Fitting a minibinder to the chaperone NapD

A site made of beta strands poses a mixed chemical problem: nonpolar side chains lie beside polar and charged ones, and a binder must suit both in shape and chemistry. Our target, the chaperone NapD from Rhodobacterales, presents such a site to a 74-residue minibinder.

Target sequence: MNICGCLIHVAPDQAEAAAQSMRGTPGVEVHAQAEDGRFVVVVEDTSDRLASEIIMDLHQIPGVISLTLTYHHFEDLAESTPHPDALSQTTSRRLTL

Starting binder sequence: SNNFAFQPKDPEALRTPEGILRYGIEHARQVDDRETLRNPLTFVEILAAAYAGEEELRPLFEEALRALREKLAQ

Backbone model:
Amino acid sequence: MNICGCLIHVAPDQAEAAAQSMRGTPGVEVHAQAEDGRFVVVVEDTSDRLASEIIMDLHQIPGVISLTLTYHHFEDLAESTPHPDALSQTTSRRLTL
Amino acid sequence: SNNFAFQPKDPEALRTPEGILRYGIEHARQVDDRETLRNPLTFVEILAAAYAGEEELRPLFEEALRALREKLAQ
Repeated sequence: MNICGCLIHVAPDQAEAAAQSMRGTPGVEVHAQAEDGRFVVVVEDTSDRLASEIIMDLHQIPGVISLTLTYHHFEDLAESTPHPDALSQTTSRRLTL
Repeated sequence: SNNFAFQPKDPEALRTPEGILRYGIEHARQVDDRETLRNPLTFVEILAAAYAGEEELRPLFEEALRALREKLAQ
């Protein structure tokens, strides 16, 4: 079970559309939104998808400028992924299966 | 190195505003590096503004903000 706290920054003129996309994404809960387009979001595994995969989808929402992982909890992590894909946001390693 | 400097003990608590605020307090107590605390402070500031009307959370977000800001001011 993986759970990640994210600070997501969206261009203000696209923030409402992005908020709807985030709320519609399984495994994502929007806890707060600032007027400047920053969001406090929690992402966790679903039955079908890992949190890391969901975070990659969030990066693709139109208007997302940045996504910073503020904290995370990972269970059953192997040594092969000591840097989960969202830690750096720039060079994530893909999880295989 | 700093990837997992702080992992909360109870991941279920991270799904609630109360748990996230308590995380901020504990993180500030355990971390001395100002750069490491900047994103958690921003995270808590945005959360606290969104939940300002929740009276039972008020003491908690005030404590979390105080703890993080004091560390950053040192």

All structures and binding outcomes here are computer predictions, not measurements. Each trial makes substitutions in the template, the best binder so far, and is compared with it. The template changes only when a variant improves on it.

Problem. In helix 3, binder L47 rests against target H31, which binder Y51 only grazes. Could L47N+Y51M give the binder a tighter hold?

Solution. No, the predicted hold is far looser, and the binder has no reliable placement. Putting a polar amide where leucine covered the target may be costly, but the substitutions cannot be judged separately.

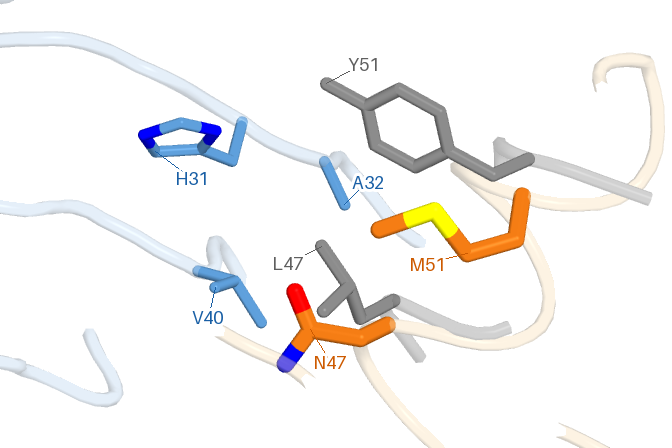
L47N+Y51M is overlaid on the template near target H31, A32 and V40, with old side chains gray, new ones orange and target residues blue. These views use one predicted model apiece and draw its polar contacts as dashes; only those that persist from model to model count as bonds in the text.

Problem. Binder Q7, in a loop, brushes target H72, while binder F43 in helix 3 covers target G5, C6, V40, T70 and Y71. Say what Q7A+F43D does to the interaction.

Solution. It greatly loosens the predicted interaction, leaving no trustworthy structure. Burying aspartate's charge on a largely nonpolar patch is the likely difficulty, although Q7A may contribute.

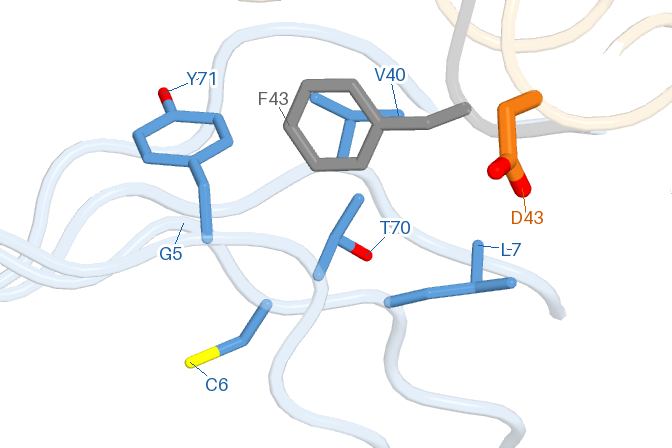
F43D is overlaid on the template among target G5, C6, L7, V40, T70 and Y71.

Problem. Return to binder L47, which lies against target H31. After L47Q alone, does the binder bind more or less avidly?

Solution. Less avidly, the prediction suggests. Its position on the target becomes uncertain, so we can only infer that leucine's hydrocarbon suits this spot better than an amide needing hydrogen-bond partners.

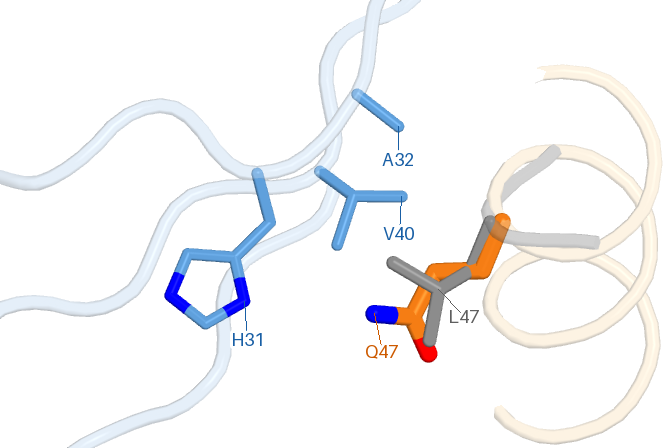
L47Q is shown beside target H31, A32 and V40.

Problem. In helix 3, binder P40 meets target T70, and binder I46 sits against target A32, A34, R38 and V40. Could P40H+I46F tighten the hold?

Solution. No, the computed hold is looser, with no dependable arrangement of the chains. Both new side chains are bulkier, so crowding at either position is plausible.

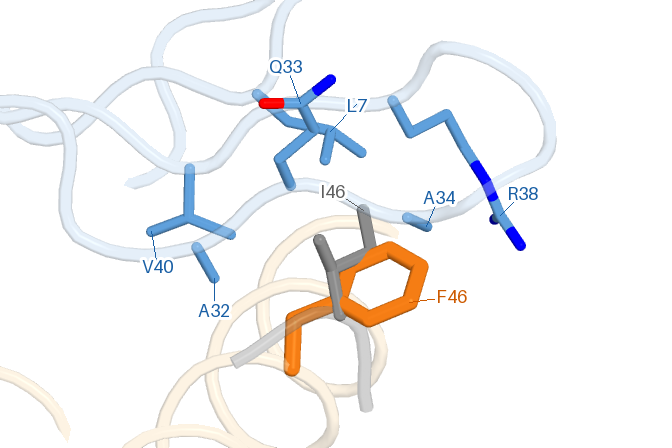
I46F is shown near target A32, A34, R38 and V40.

Problem. Binder loop residue F4 contacts P82 and L87 near the target's C-terminus, and binder L47 contacts target H31. Say what F4L+L47K does to the interaction.

Solution. It loosens the modelled interaction sharply, and no clear binding geometry emerges. A penalty for lysine would agree with the other polar replacements of L47, but losing the F4 ring may also matter.

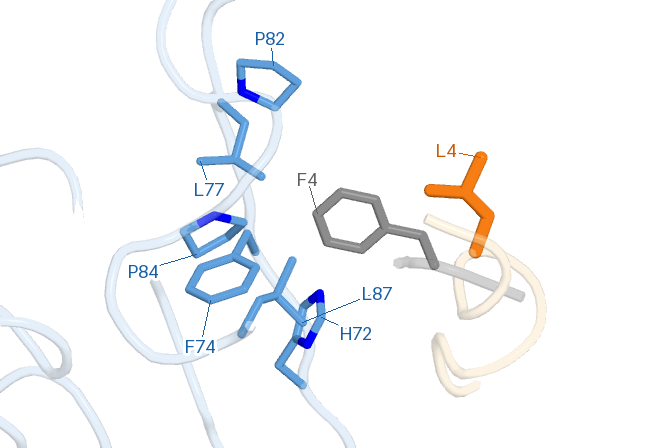
F4L is overlaid on the template near target F74, P82 and L87.

Problem. The ring of binder F43 spans target G5, C6, V40, T70 and Y71. After F43L, is binding more or less avid?

Solution. Apparently neither; predicted binding is about the same. Leucine gives up target G5 and C6 but keeps V40, T70 and Y71, suggesting that a sizeable nonpolar side chain can serve without being aromatic. The template retains F43.

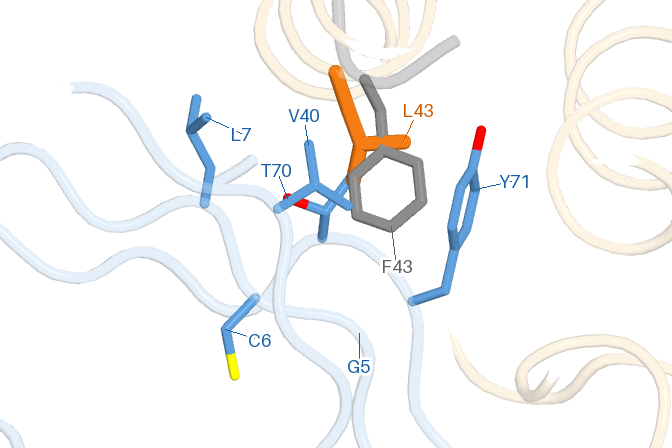
F43L is shown among target G5, C6, V40, T70 and Y71.

Problem. Binder Y23, in helix 2, leans on target Y71. Could Y23I give a tighter hold?

Solution. Yes, a much tighter predicted hold, and this variant becomes the template. I23 still meets target Y71. Elsewhere, binder A5 gains contact with target L69 and H72, and binder F6 forms a backbone-to-backbone hydrogen bond with target T70, while binder R15 stops packing against target I3 and E44. The smaller side chain may let the binder's N-terminal loop settle along the target strand.

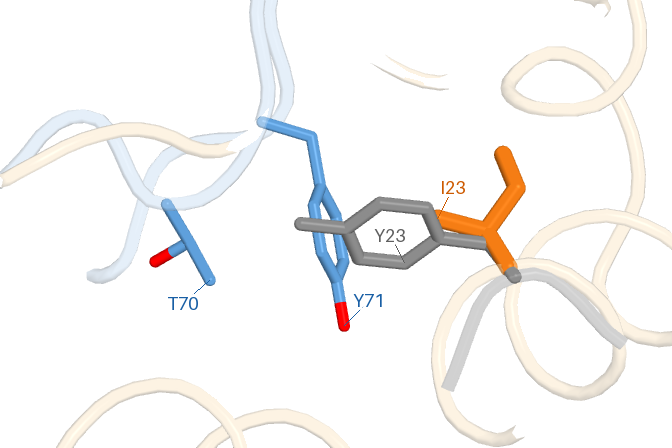
Y23I is shown beside target T70 and Y71.

Problem. Within that loop, binder P8 lightly touches target Y71 and H72. Say what P8G does to the interaction.

Solution. It greatly loosens the computed interaction. G8 makes no lasting contact, and the binder's new A5 packing and F6 bond to target T70 disappear. Glycine's flexibility probably makes the loop harder to keep in place.

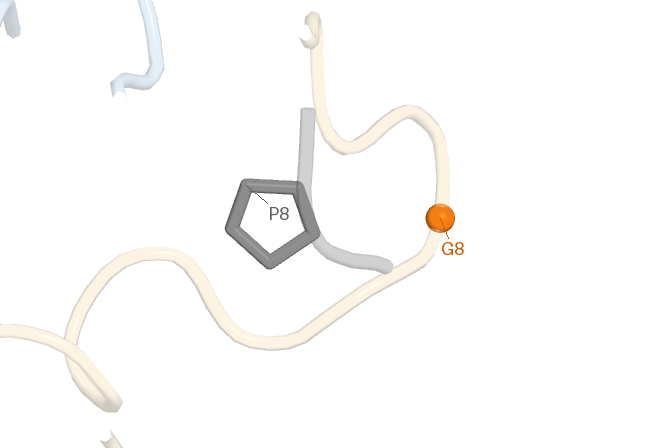
P8G is shown with the binders overlaid and no target residue close enough to draw.

Problem. Binder I23 now rests against target Y71. After I23R, does the binder bind more or less avidly?

Solution. Far less avidly, by prediction. Arginine still reaches target Y71, but the binder shifts and loses the same A5 and F6 contacts. Like tyrosine, this longer side chain may obstruct the loop's approach, and its charge could add a burial cost.

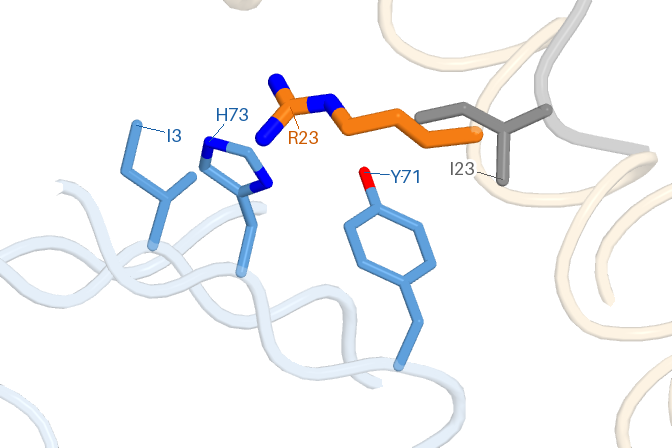
I23R is shown near target I3, Y71 and H73.

Problem. In this template, binder F43 covers target G5, C6, L7, V40, T70 and Y71. Could F43P tighten the hold?

Solution. No, the predicted hold is looser. Proline keeps only target V40. Binder L14, H27 and P40 lose packing with target C4, Y71 and T70, respectively, and gains such as binder L47 meeting target V40 apparently fail to compensate. Proline probably underfills the patch and may distort helix 3.

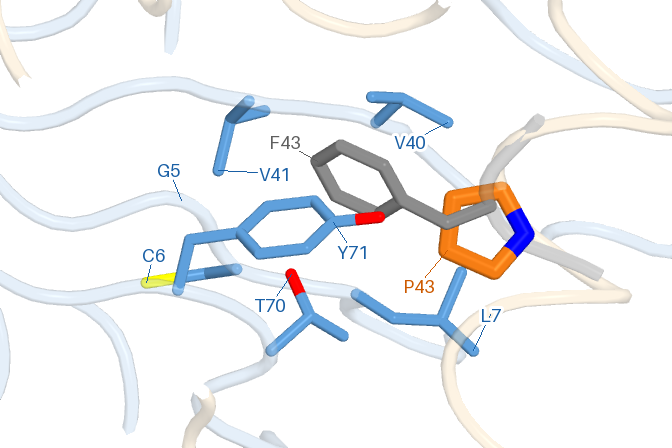
F43P is shown among target G5, C6, L7, V40, T70 and Y71.

Problem. Binder Q7 now lies against target H72, and binder I23 against target Y71. Say what Q7L+I23R does to the interaction.

Solution. It loosens the modelled interaction greatly. Binder L7 finds no steady partner, while R23 keeps target Y71 and hydrogen-bonds to the backbone of target H72. Yet the binder shifts, losing the A5 packing and the F6 bond to target T70. I23R alone does this too, so the effect of Q7L is unclear.

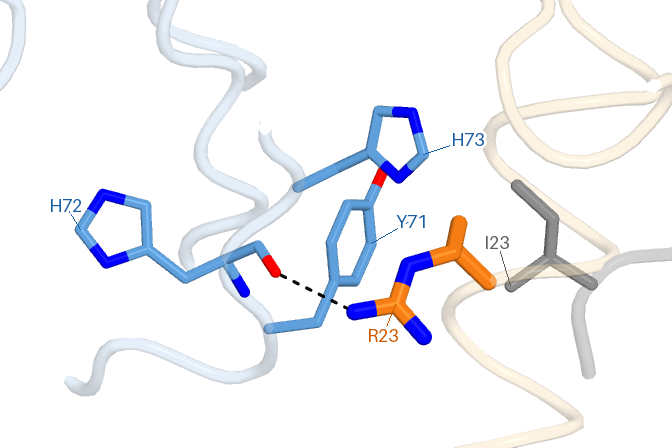
I23R is shown beside target Y71, H72 and H73.

Problem. Binder I23 and H27, both in helix 2, share target Y71. After I23R+H27M, is binding more or less avid?

Solution. Less avid, the computation suggests. R23 stays on target Y71, but M27 only skims target T70 and Y71. The displaced binder gains contacts with target H31 and T68, but again loses the A5 and F6 contacts that came with isoleucine, the likely cost in every R23 variant.

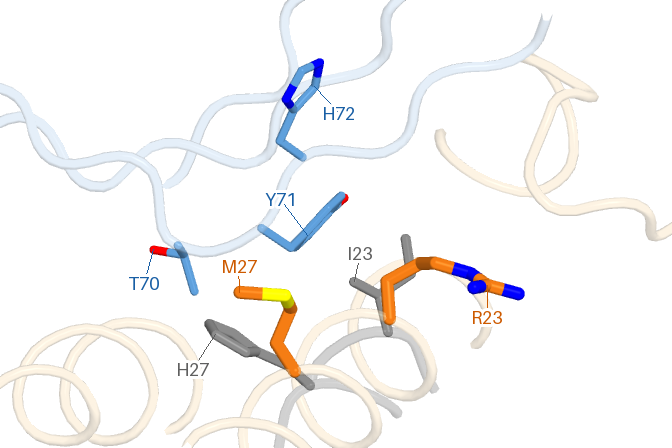
I23R+H27M is shown in overlay near target T70, Y71 and H72.

Problem. Binder P8 grazes target Y71 and H72, and binder F43 fills the patch around target V40. Could P8T+F43L give a tighter hold?

Solution. No, the predicted hold stays similar, and the template is unchanged. The backbone of T8 hydrogen-bonds to target H72 and H73, while L43 keeps only target V40 and T70. Since F43L was neutral earlier, position 8 seems to tolerate threonine, perhaps because it is less flexible than glycine.

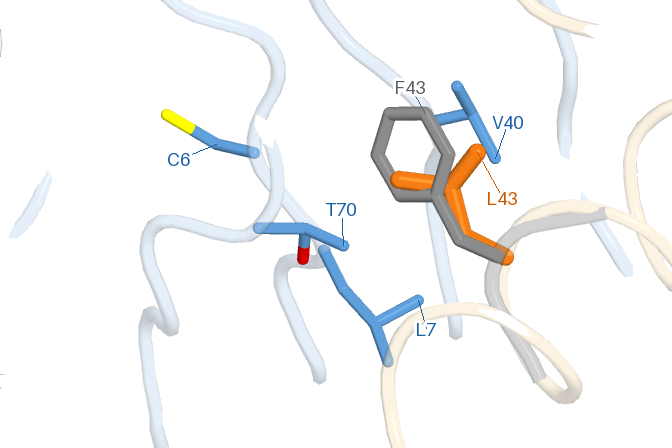
F43L is shown in overlay near target C6, L7, V40 and T70.

Problem. Binder P40, early in helix 3, presses against target T70. Say what P40G does to the interaction.

Solution. It greatly tightens the predicted interaction, and G40 joins I23 in the template. Glycine only brushes target T70 and Y71, so the contacts do not explain the gain. Removing the proline ring may relieve crowding against the strand, which would fit the poorer result of the variant carrying histidine here.

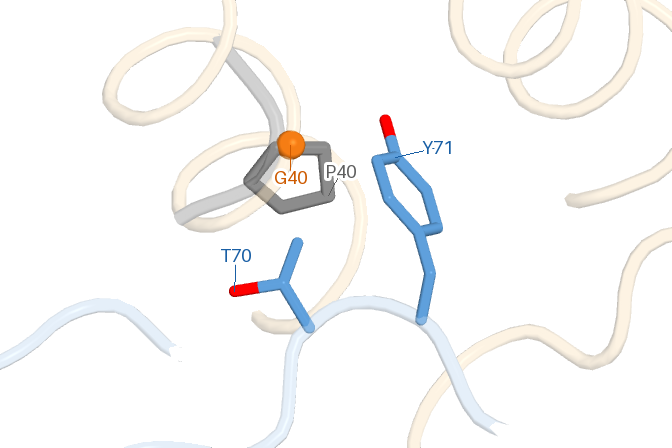
P40G is shown beside target T70 and Y71.

Problem. Binder I20, in helix 2, contacts target H31. After I20Y, does the binder bind more or less avidly?

Solution. Much less avidly, as modelled. Tyrosine hydrogen-bonds to target H31 and lies against both it and V42, but the binder moves: its A5 leaves target H72 and its F43 leaves target L7. The rigid ring probably wins local contacts at the expense of the overall fit.

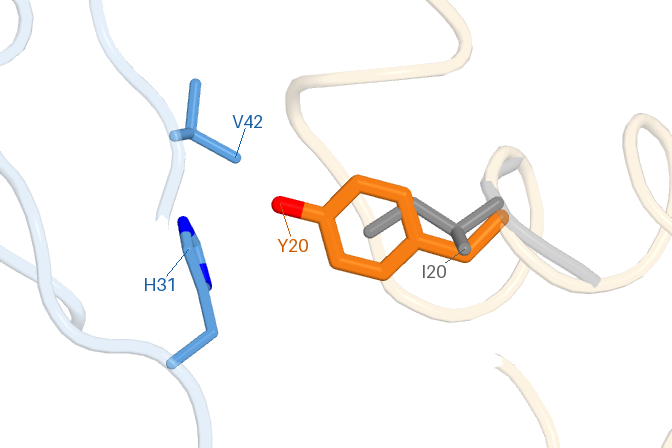
I20Y is shown in overlay beside target H31 and V42.

Problem. Binder I20 touches target H31, while binder I46 touches target A32, A34, R38 and V40. Could I20M+I46L tighten the hold?

Solution. Yes, the computed hold is tighter, and both substitutions enter the template. M20 spans target H31 and V42, and L46 keeps target R38 and V40. Binder L47 gains target V40, while binder Y51 packs against target H31 and hydrogen-bonds to it. Flexible methionine may fit where tyrosine could not, but neither substitution can be credited alone.

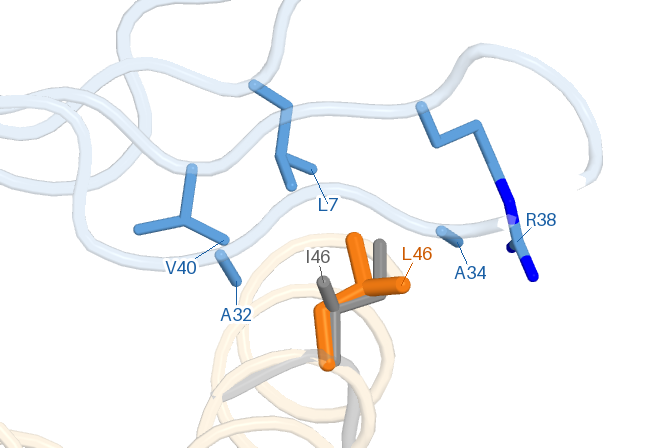
I46L is shown in overlay near target A32, A34, R38 and V40.

Problem. Binder N39, in helix 3, makes glancing contact with target L7, T68 and T70. Say what N39Y does to the interaction.

Solution. Nothing notable; the predicted interaction holds, and the template keeps N39. Tyrosine settles against target T68, but this contact may be too peripheral to add much.

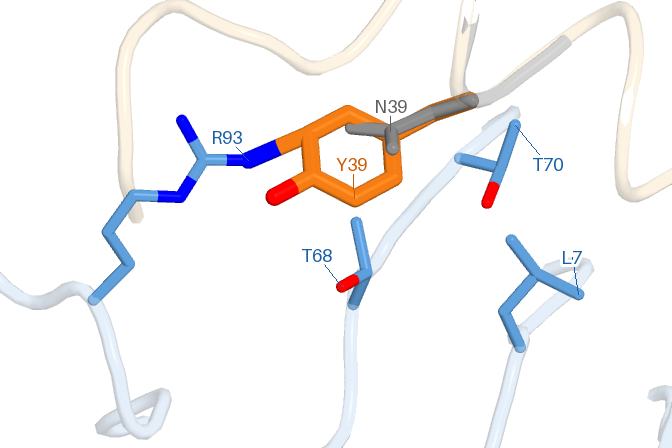
N39Y is shown near target L7, T68, T70 and R93.

Problem. Binder L14, in helix 1, nestles against target I3, C4 and Y71. After L14G, is binding more or less avid?

Solution. Far less avid, according to the prediction. G14 offers only a backbone hydrogen bond to target Y71. Binder H27 loses its grip on that tyrosine, and binder E12 parts from target M1. Removing leucine probably leaves a nonpolar gap and unsettles its surroundings.

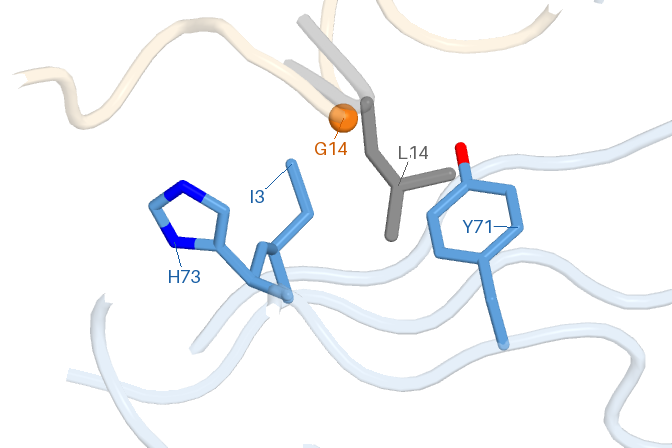
L14G is shown in overlay near target I3, Y71 and H73.

Problem. Binder F43 still spans target G5, C6, L7, V40, T70 and Y71. Could F43V give a tighter hold?

Solution. No, the predicted hold is far looser. Valine reaches only target V40 and T70; binder L14 also loses target C4, and binder H27 its hydrogen bond to target Y71. Valine is shorter than the tolerated leucine and less suited to a helix, so being nonpolar is apparently not enough.

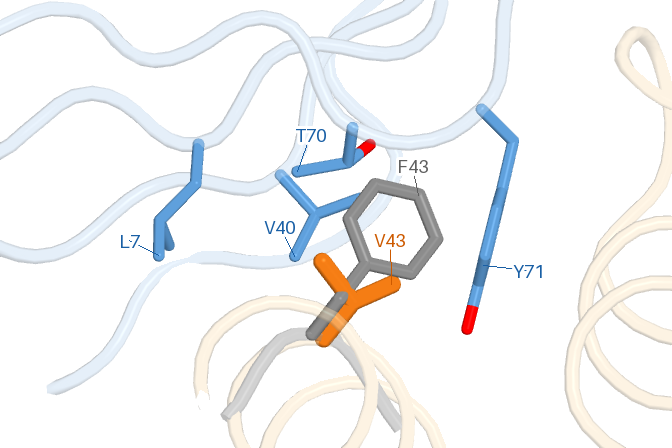
F43V is shown in overlay near target L7, V40, T70 and Y71.

The best design overall carries I20M+Y23I+P40G+I46L. It is predicted to bind far better than the starting binder, with a confidently modelled interface.

Final binder sequence: SNNFAFQPKDPEALRTPEGMLRIGIEHARQVDDRETLRNGLTFVELLAAAYAGEEELRPLFEEALRALREKLAQ

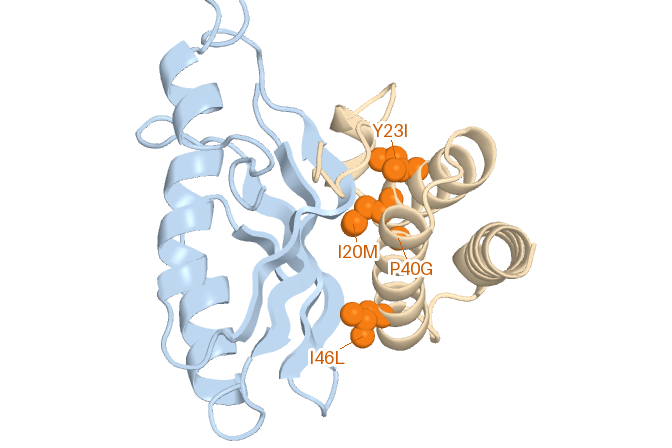
The final complex shows the target in pale blue and the binder in pale orange, with side chains that differ from the start as orange spheres.

What, then, does NapD want from a binder? The predictions favor a nonpolar center, with phenylalanine at binder position 43 spanning target G5, C6, L7, V40, T70 and Y71; leucine is tolerated there in earlier templates. Around target Y71, they favor binder L14, a compact isoleucine at 23 and a hydrogen-bonding H27, with glycine at 40 nearby. This arrangement appears to let the binder's loop lie along the target strand, where the F6 backbone pairs with target T70 and H72.

Across target H31, R38, V40 and V42, the favored design uses nonpolar M20, L46 and L47. Its polar contacts include a hydrogen bond from binder Y51 to target H31 and a salt bridge from binder R15 to target E44, though neither is tested alone.

The predictions disfavor glycine at binder positions 8 and 14, tyrosine at 20, tyrosine or arginine at 23, valine or proline at 43 and glutamine at 47. Charge at 43 or 47 and extra bulk at 40 or 46 are also suspect, though seen only in paired substitutions. Above all, the predictions favor preserving the central packing and the loop's backbone pairing over adding a local contact that displaces the binder.